User: The target is the probable mercury resistance operon repressor: MKSPALAGSLATAEVPCTHPDTTARFFRALADPTRLKLLQFILRGERTSAECVEHAGISQPRVSVHLSCLVDCGYVSARRDGKKLRYSVGDPRVADLVMLARCLAADNAAALDCCTRIPGEGEQR

The starting design is a 72-residue minibinder: SEELRELQRQYQATFNELMEVLNDGEAELARMRREGRPDLPRRAAELKEKRRAGNRRDYALRAAINRVEAAQ

Backbone model:
């Protein structure tokens, strides 16, 4: 359940309901290279858990954690197909977001590859 | 509708093609950087234009899809 308490204030400029860290948390879900790789794999077509394991090259339990995170954060949907789960991206805006991010990152790849300011590589306060 | 499904198929195909352009381009530029290739700036510019062209196609297909959906 979201916490809209601040939205009840007298603000008229429509600042009151924003939760800046919600958007940041949404993006942090993609900061893991394996999870981003899996999302991109699923964006190219519906995939089973087994296909994701093969693609990621890591253990099935670790892939399962990543897939659960993608589902919980709203990037991916799972549907039951017999005893298998199939993963797909249901909201086409996810494809748009990832493609824009990939293209922008490619435009700035040299700077990003050498950057020490991004938290977790050359942490800054 | 058949028109909407065809446009969605076209969008998926274009998305997949652009994703491959990105993946292949990243590998190519990384290799050229390791080799110290003098033509790296020119090749990077060519790949940037391919990304821009792909983006234009994606935007056009998204707009077409939106128009068909709004008409239904």
């Amino acid at each position: 359940m979201k916490s809209p308490a601040l939205a009840g204030s007298l603000a008229t400029a429509e600042v009151p309901c924003t939760h800046p860290d919600t958007t940041a948390r949404f993006f942090r879900a993609l900061a893991d290279p394996t999870r981003l790789k899996l999302l991109q794999f699923i964006l190219r077509g519906e995939r089973t858990s087994a296909e994701c394991v093969e693609h990621a090259g890591i253990s099935q339990p670790r892939v399962s954690v990543h897939l659960s995170c993608l589902v919980d954060c709203g990037y991916v949907s799972a549907r039951r197909d017999g005893k298998k789960l199939r993963y797909s991206v249901g909201d086409p805006r996810v494809a748009d977001l990832v493609m824009l991010a990939r293209c922008l990152a490619a435009d700035n790849a040299a700077a990003l590859d050498c950057c020490t300011r991004i938290p977790g590589e050359g942490e800054q306060r | 509708s058949e028109e909407l499904r065809e446009l969605q198929r076209q969008y998926q195909a274009t998305f997949n093609e652009l994703m491959e352009v990105l993946n292949d381009g990243e590998a190519e530029l990384a290799r050229m950087r390791r080799e110290g290739r003098p033509d790296l700036p020119r090749r990077a510019a060519e790949l940037k234009e391919k990304r821009r062209a792909g983006n234009r196609r994606d935007y056009a297909l998204r707009a077409a899809i939106n128009r068909v959906e709004a008409a239904q």

Where do they meet?

Model: Binder helices 1 and 2 lie against a helical surface of the target. There, nonpolar Leu43, Ala95, Met99 and Cys103 are accompanied by charged Arg44, Asp96, Arg102 and Asp107. All structures and outcomes here come from comparing computed models, not from measurement. Each mutant is made from, and compared with, the best design so far, called the reference.

User: Binder Lys48, on helix 2, only grazes target Asp107. Is the K48S mutant a stronger binder?

Model: No, it is predicted to bind about as well, so the reference stays. Ser48 forms a hydrogen bond to Asp107, which may do little more than replace one with water.

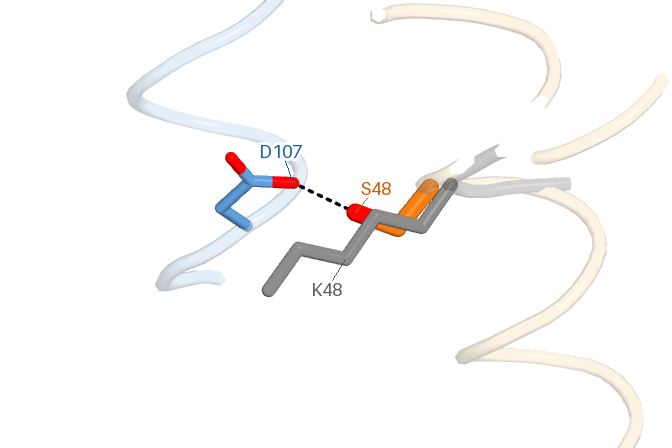
K48S beside target Asp107, with the old side chain gray, the new one orange and target residues blue. In every panel, a dashed line is a polar contact in that particular model; a bond that most other predictions lack is treated as absent in the text.

User: Binder Leu22, on helix 1, rests against target Met99, Arg102 and Cys103. Does L22E hurt binding?

Model: Yes, predicted binding suffers badly. The mutant has no reliable pose, so its contacts are unknown, but burying a carboxylate against Met99 and Cys103 is probably costly.

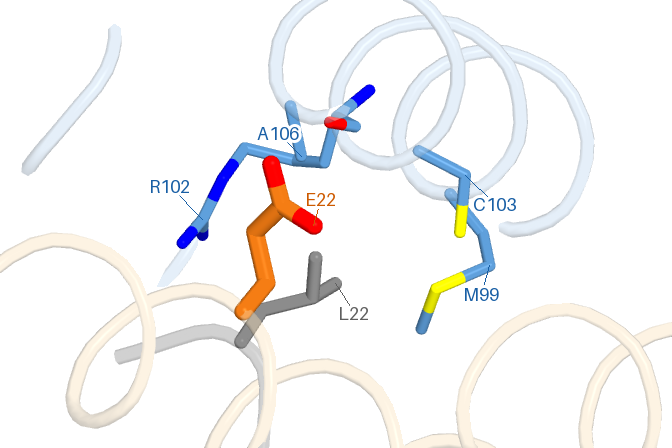
L22E laid onto the reference pose, with target Met99, Arg102, Cys103 and Ala106.

User: Binder Arg51, on helix 2, lies along target Cys103 and Ala106 and forms a salt bridge with Asp107. Estimate whether R51K improves, impairs or maintains binding.

Model: It is expected to impair it severely, and the binder cannot be placed with confidence. Lysine keeps the charge, so arginine's reach and broad guanidinium group may be what matters.

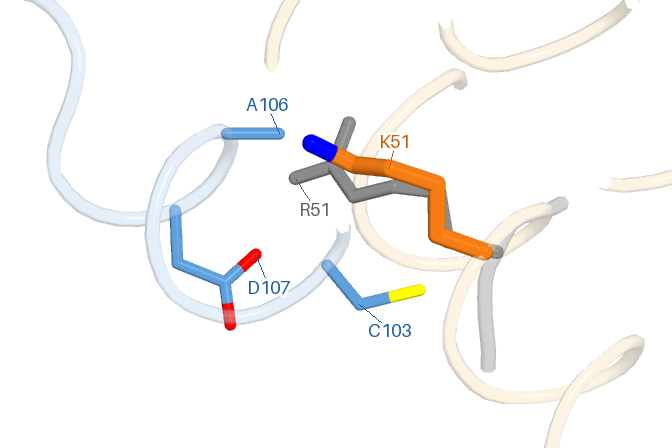
R51K laid onto the reference pose, with target Cys103, Ala106 and Asp107.

User: Back at binder Leu22, against target Met99, Arg102 and Cys103, does L22S leave binding unchanged?

Model: No, predicted binding goes far down, and no dependable pose emerges. Serine is probably too small and polar to cover the surface that leucine covers.

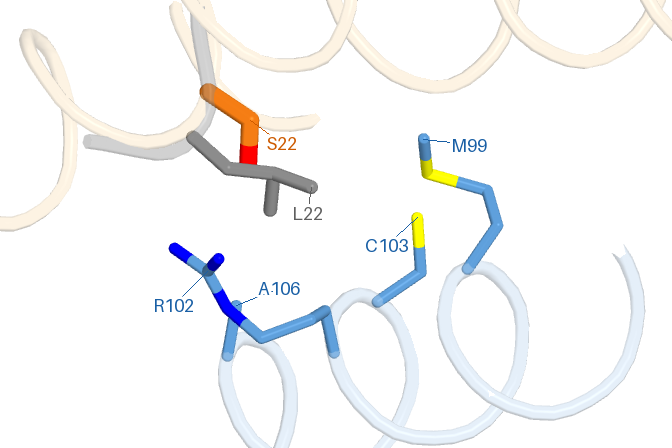
L22S superimposed on the reference pose, near target Met99, Arg102, Cys103 and Ala106.

User: Binder Arg62, on helix 2, hydrogen-bonds to the backbone of target Pro92 and pairs with Asp96. Pick the word for R62Y: stronger or weaker?

Model: Weaker, by a large predicted margin. The pose is too uncertain to give contacts. Tyrosine cannot form the salt bridge, which plausibly accounts for part of the loss.

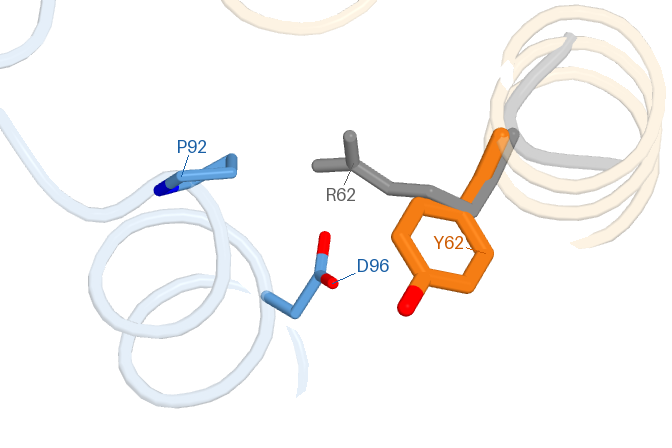
R62Y superimposed on the reference pose, near target Pro92 and Asp96.

User: Binder Asp58, on helix 2, hardly reaches target Met99. Is the D58L mutant a stronger binder?

Model: Yes, it is predicted to be much stronger, and it becomes the reference. Leu58 settles against Met99, and binder Asn16 gains a hydrogen bond to the backbone of target Arg44. A nonpolar side chain likely suits the methionine better than a carboxylate, which is costly to strip of water.

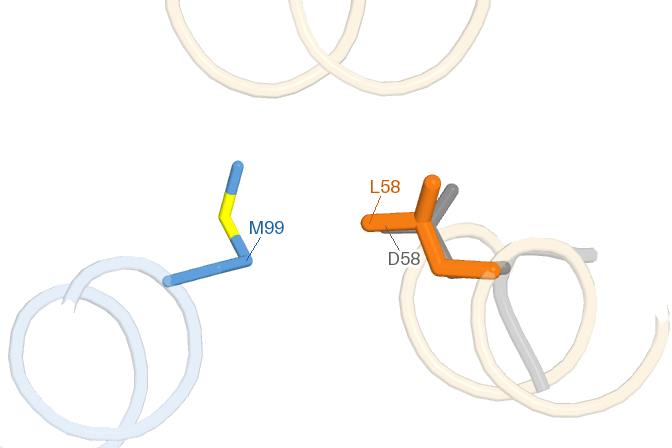
D58L beside target Met99.

User: Binder Asn55, a turn away, brushes target Met99 and Cys103. Does N55L hurt binding?

Model: No, it helps in the prediction and is carried forward with D58L. Leu55 presses against Cys103, probably extending the nonpolar face of helix 2 where the amide offered little.

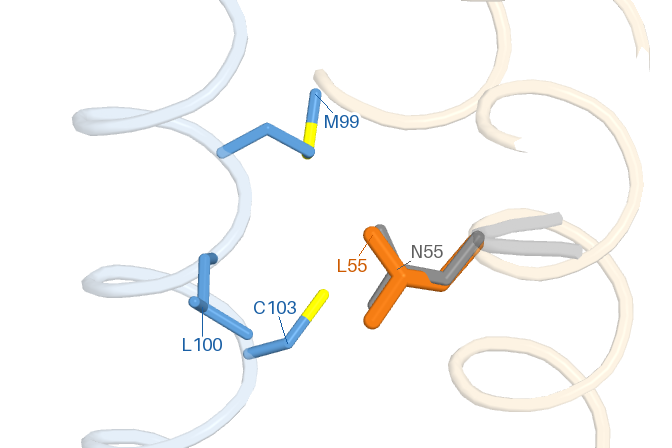
N55L with target Met99, Leu100 and Cys103.

User: Binder Arg62 still holds target Asp96 and the Pro92 backbone. Would R62L improve, impair or maintain binding?

Model: It is expected to impair it greatly. Leu62 makes no consistent contact with the target, although binder Arg33 gains a salt bridge with target Asp113. The likely cost is that leucine can supply neither of arginine's polar interactions.

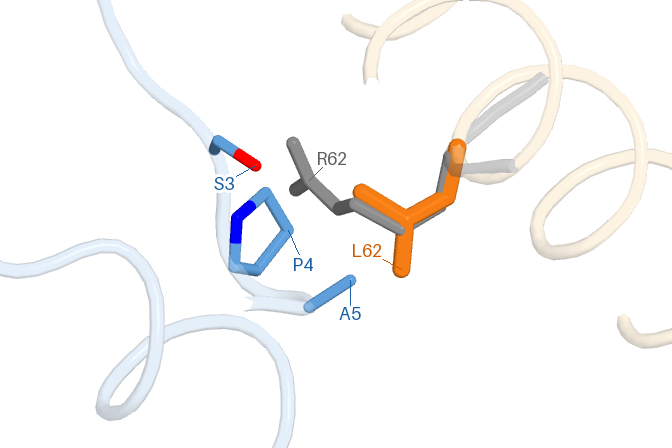
R62L, with the earlier binder laid onto the new pose and target Ser3, Pro4 and Ala5 drawn.

User: Binder Tyr11, on helix 1, hydrogen-bonds to target Asp96. Does Y11R leave binding unchanged?

Model: No, computed binding goes down. Arg11 forms a salt bridge with Asp96, so the contacts alone do not explain the drop. Perhaps a second positive charge adds little where binder Arg62 already serves that aspartate, while the rigid ring is lost.

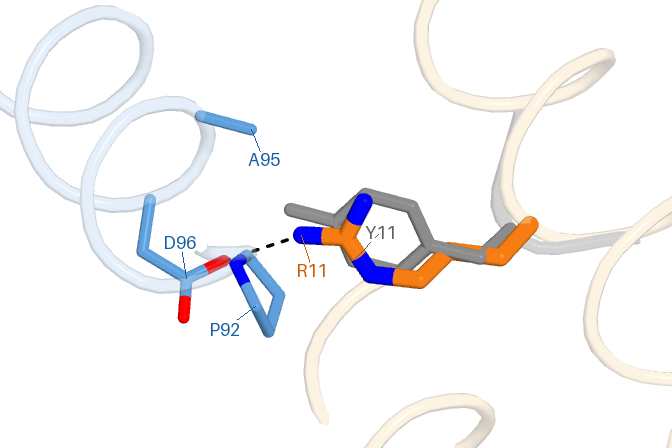
Y11R with target Pro92, Ala95 and Asp96.

User: Binder Met19, on helix 1, leans on target Met99. Is binding stronger or weaker with M19D?

Model: Stronger, as modelled, and this mutant is the new reference. Asp19 forms salt bridges with target Arg44 and Arg102, and binder Leu55 now touches target Leu100. The binder loses the Asn16 hydrogen bond and Glu20 packing with target Arg44, along with its Glu26 bridge to target Arg102. A negative charge placed between the arginines apparently outweighs those losses.

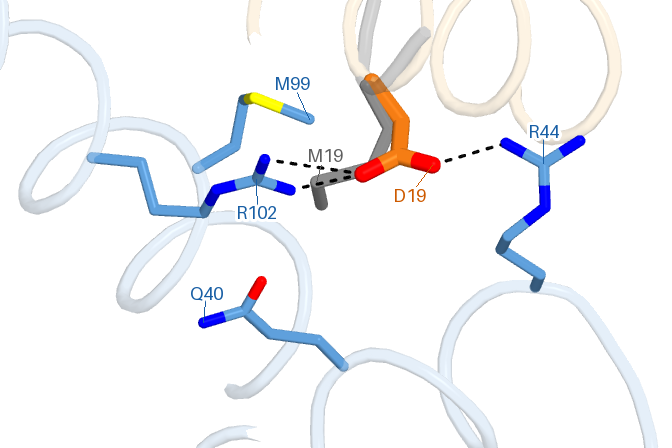
M19D with target Gln40, Arg44, Met99 and Arg102.

User: Next door, binder Glu20 has a salt bridge with target Arg44. Does E20D make a stronger binder?

Model: Yes, it is predicted to be stronger, so E20D joins D58L/N55L/M19D in the reference. Asp20 makes the same bridge, leaving the gain unexplained by contacts. A shorter side chain may give up less freedom on pairing.

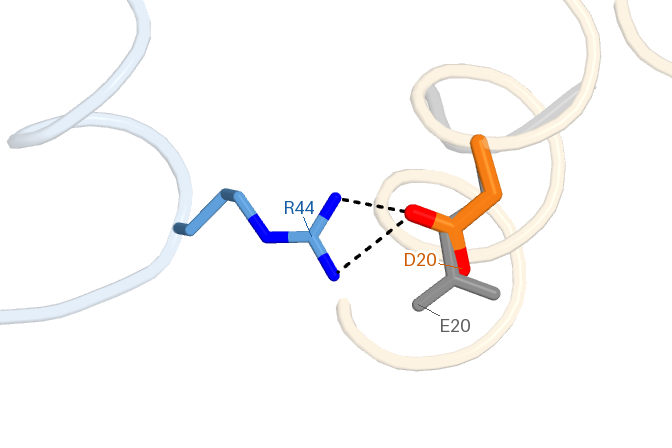
E20D beside target Arg44.

User: Binder Phe15, on helix 1, nestles among target Leu43, Ala95 and Met99. Does F15K hurt binding?

Model: Yes, it hurts modelled binding greatly. Lys15 still touches Met99 and hydrogen-bonds to the Leu43 backbone, but binder Tyr11 loses its packing with target Ala95, as does binder Leu22 with target Met99. A flexible, charged chain probably fills this nonpolar patch much less well than a ring.

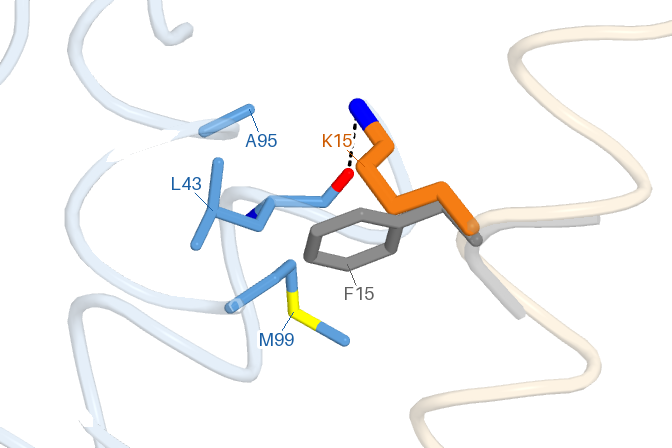
F15K with target Leu43, Ala95 and Met99.

User: Binder Asp19 lies against target Arg44 and pairs with both it and Arg102. Estimate whether D19Y improves, impairs or maintains binding.

Model: The prediction is that it impairs it. Tyr19 contacts target Gln40, Arg44 and Met99, and binder Glu26 regains its bridge to target Arg102. As with methionine, packing here seems to be worth less than aspartate's charge pairing.

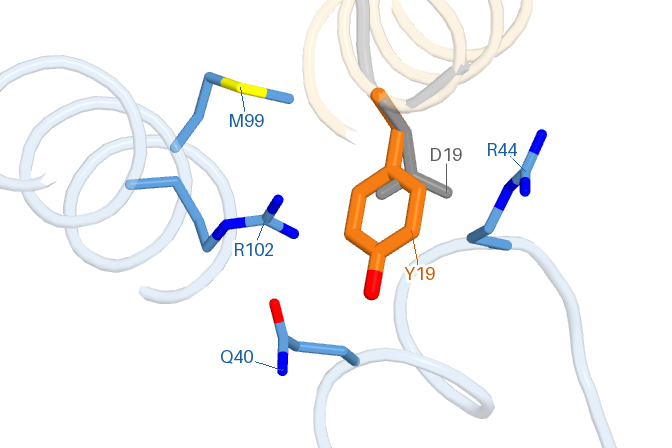
D19Y with target Gln40, Arg44, Met99 and Arg102.

User: Binder Leu22 remains against target Met99, Arg102 and Cys103. Is binding unchanged by L22Y?

Model: No, predicted binding falls sharply. Tyr22 keeps those partners and adds a hydrogen bond to the Cys103 backbone. However, binder Arg51 loses its hold on target Cys103 and Asp107, and binder Arg52 pairs with that aspartate instead. The larger ring may crowd Arg51 out of place.

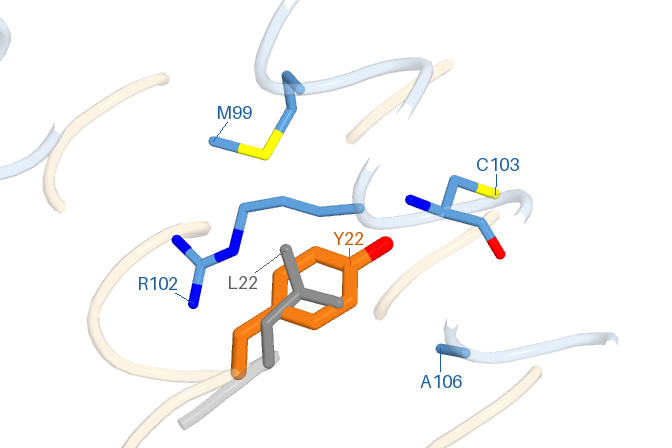
L22Y with target Met99, Arg102, Cys103 and Ala106.

User: Binder Asp20 pairs with target Arg44. Which word fits D20P, stronger or weaker?

Model: Weaker, and the computed loss is large. Pro20 has no lasting target contact, and a backbone hydrogen bond between binder Asn16 and target Arg44 disappears. Proline removes the charge and, lacking an amide hydrogen, probably distorts helix 1 too.

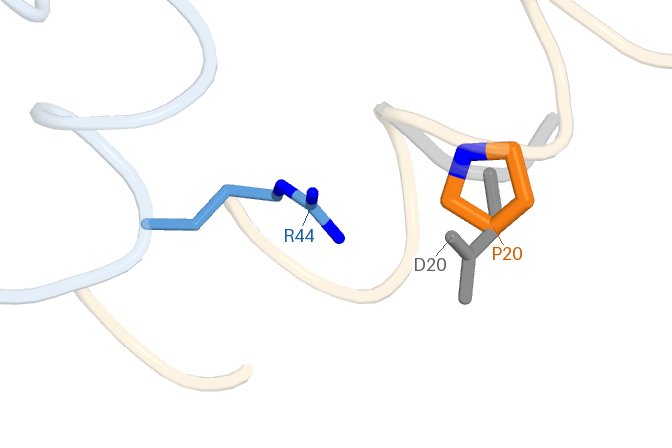
D20P beside target Arg44.

User: In the current reference, with binder Leu22 touching target Met99, Arg102 and Cys103, does L22S give a stronger binder?

Model: No, it is predicted to be weaker. Ser22 only skims Arg102, consistent with lost packing. The penalty is milder than in the starting design, possibly because the retained edits help hold the binder in place.

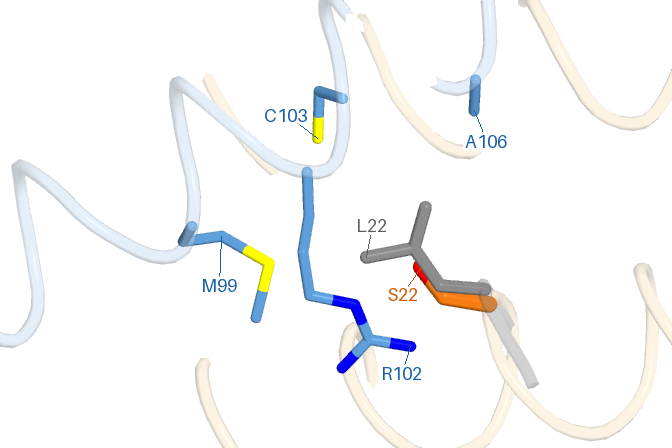
L22S with target Met99, Arg102, Cys103 and Ala106.

User: Binder Arg62 rests on target Pro92, hydrogen-bonds to its backbone and pairs with Asp96. Does R62K hurt binding?

Model: Yes, it lowers predicted binding. Lys62 keeps the Asp96 bridge but loses the Pro92 contacts. The drop is smaller than with tyrosine or leucine on earlier references, suggesting that charge does part of the job and arginine's shape adds to it.

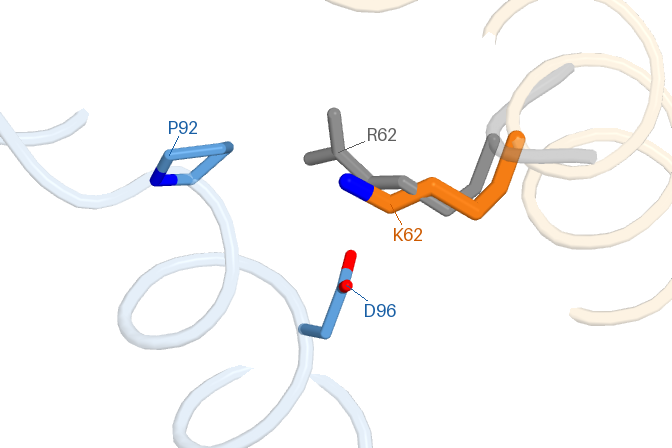
R62K with target Pro92 and Asp96.

User: Binder Asn23, on helix 1, hydrogen-bonds to target Arg102. Would N23D improve, impair or maintain binding?

Model: It is expected to maintain it, and the reference keeps Asn23. Asp23 makes a salt bridge with Arg102, perhaps adding little because binder Asp19 already pairs with that arginine.

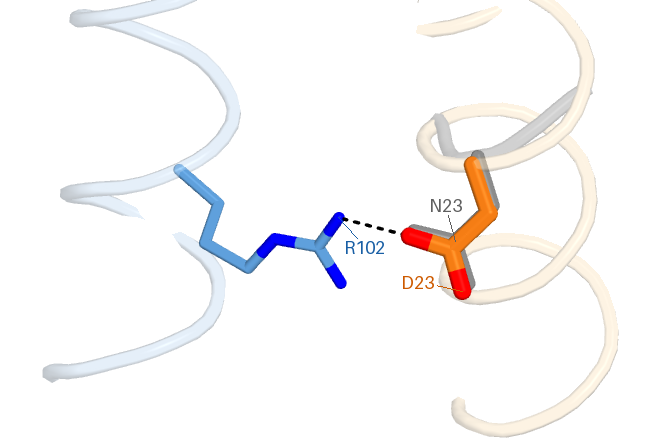
N23D beside target Arg102.

User: Which design is best overall?

Model: The M19D/E20D/N55L/D58L mutant, which has a confidently modelled interface and is predicted to bind far better than the start: SEELRELQRQYQATFNELDDVLNDGEAELARMRREGRPDLPRRAAELKEKRRAGLRRLYALRAAINRVEAAQ

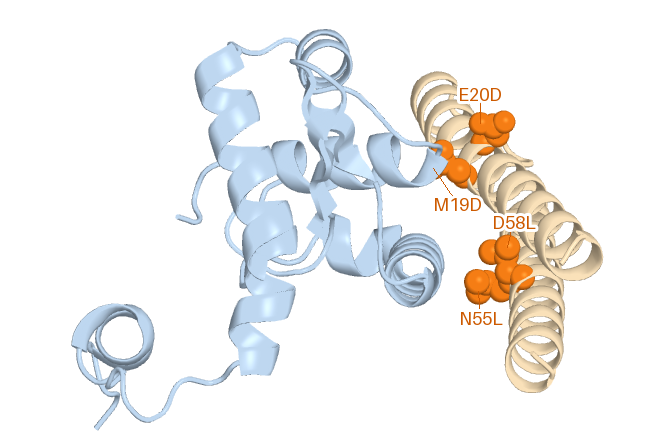
The whole final complex, with the target pale blue, the binder pale orange and the M19D/E20D/N55L/D58L side chains as orange spheres.

User: What does this target want from a binder?

Model: The predictions favor nonpolar cover over target Met99 and its neighbors Leu43, Ala95, Leu100 and Cys103. The binder supplies it with Phe15, Leu18 and Leu22 on helix 1 and Leu55 and Leu58 on helix 2. Leu58 brings the largest predicted gain, while the role of Leu18 rests on its contact alone.

Around that patch, they favor matched charges of a particular length. Short aspartates suit binder positions 19 and 20, both pairing with target Arg44 and the first also with Arg102. Arginine is preferred over lysine at binder positions 51 and 62, facing target Asp107 and Asp96 respectively. Tyrosine fares better than arginine at binder position 11.

They disfavor lysine at binder position 15, a charged, small or oversized replacement for Leu22, proline at 20, and uncharged replacements for Arg62. A new polar contact is not enough in itself: those made by binder Ser48 and Asp23 leave predicted binding about the same.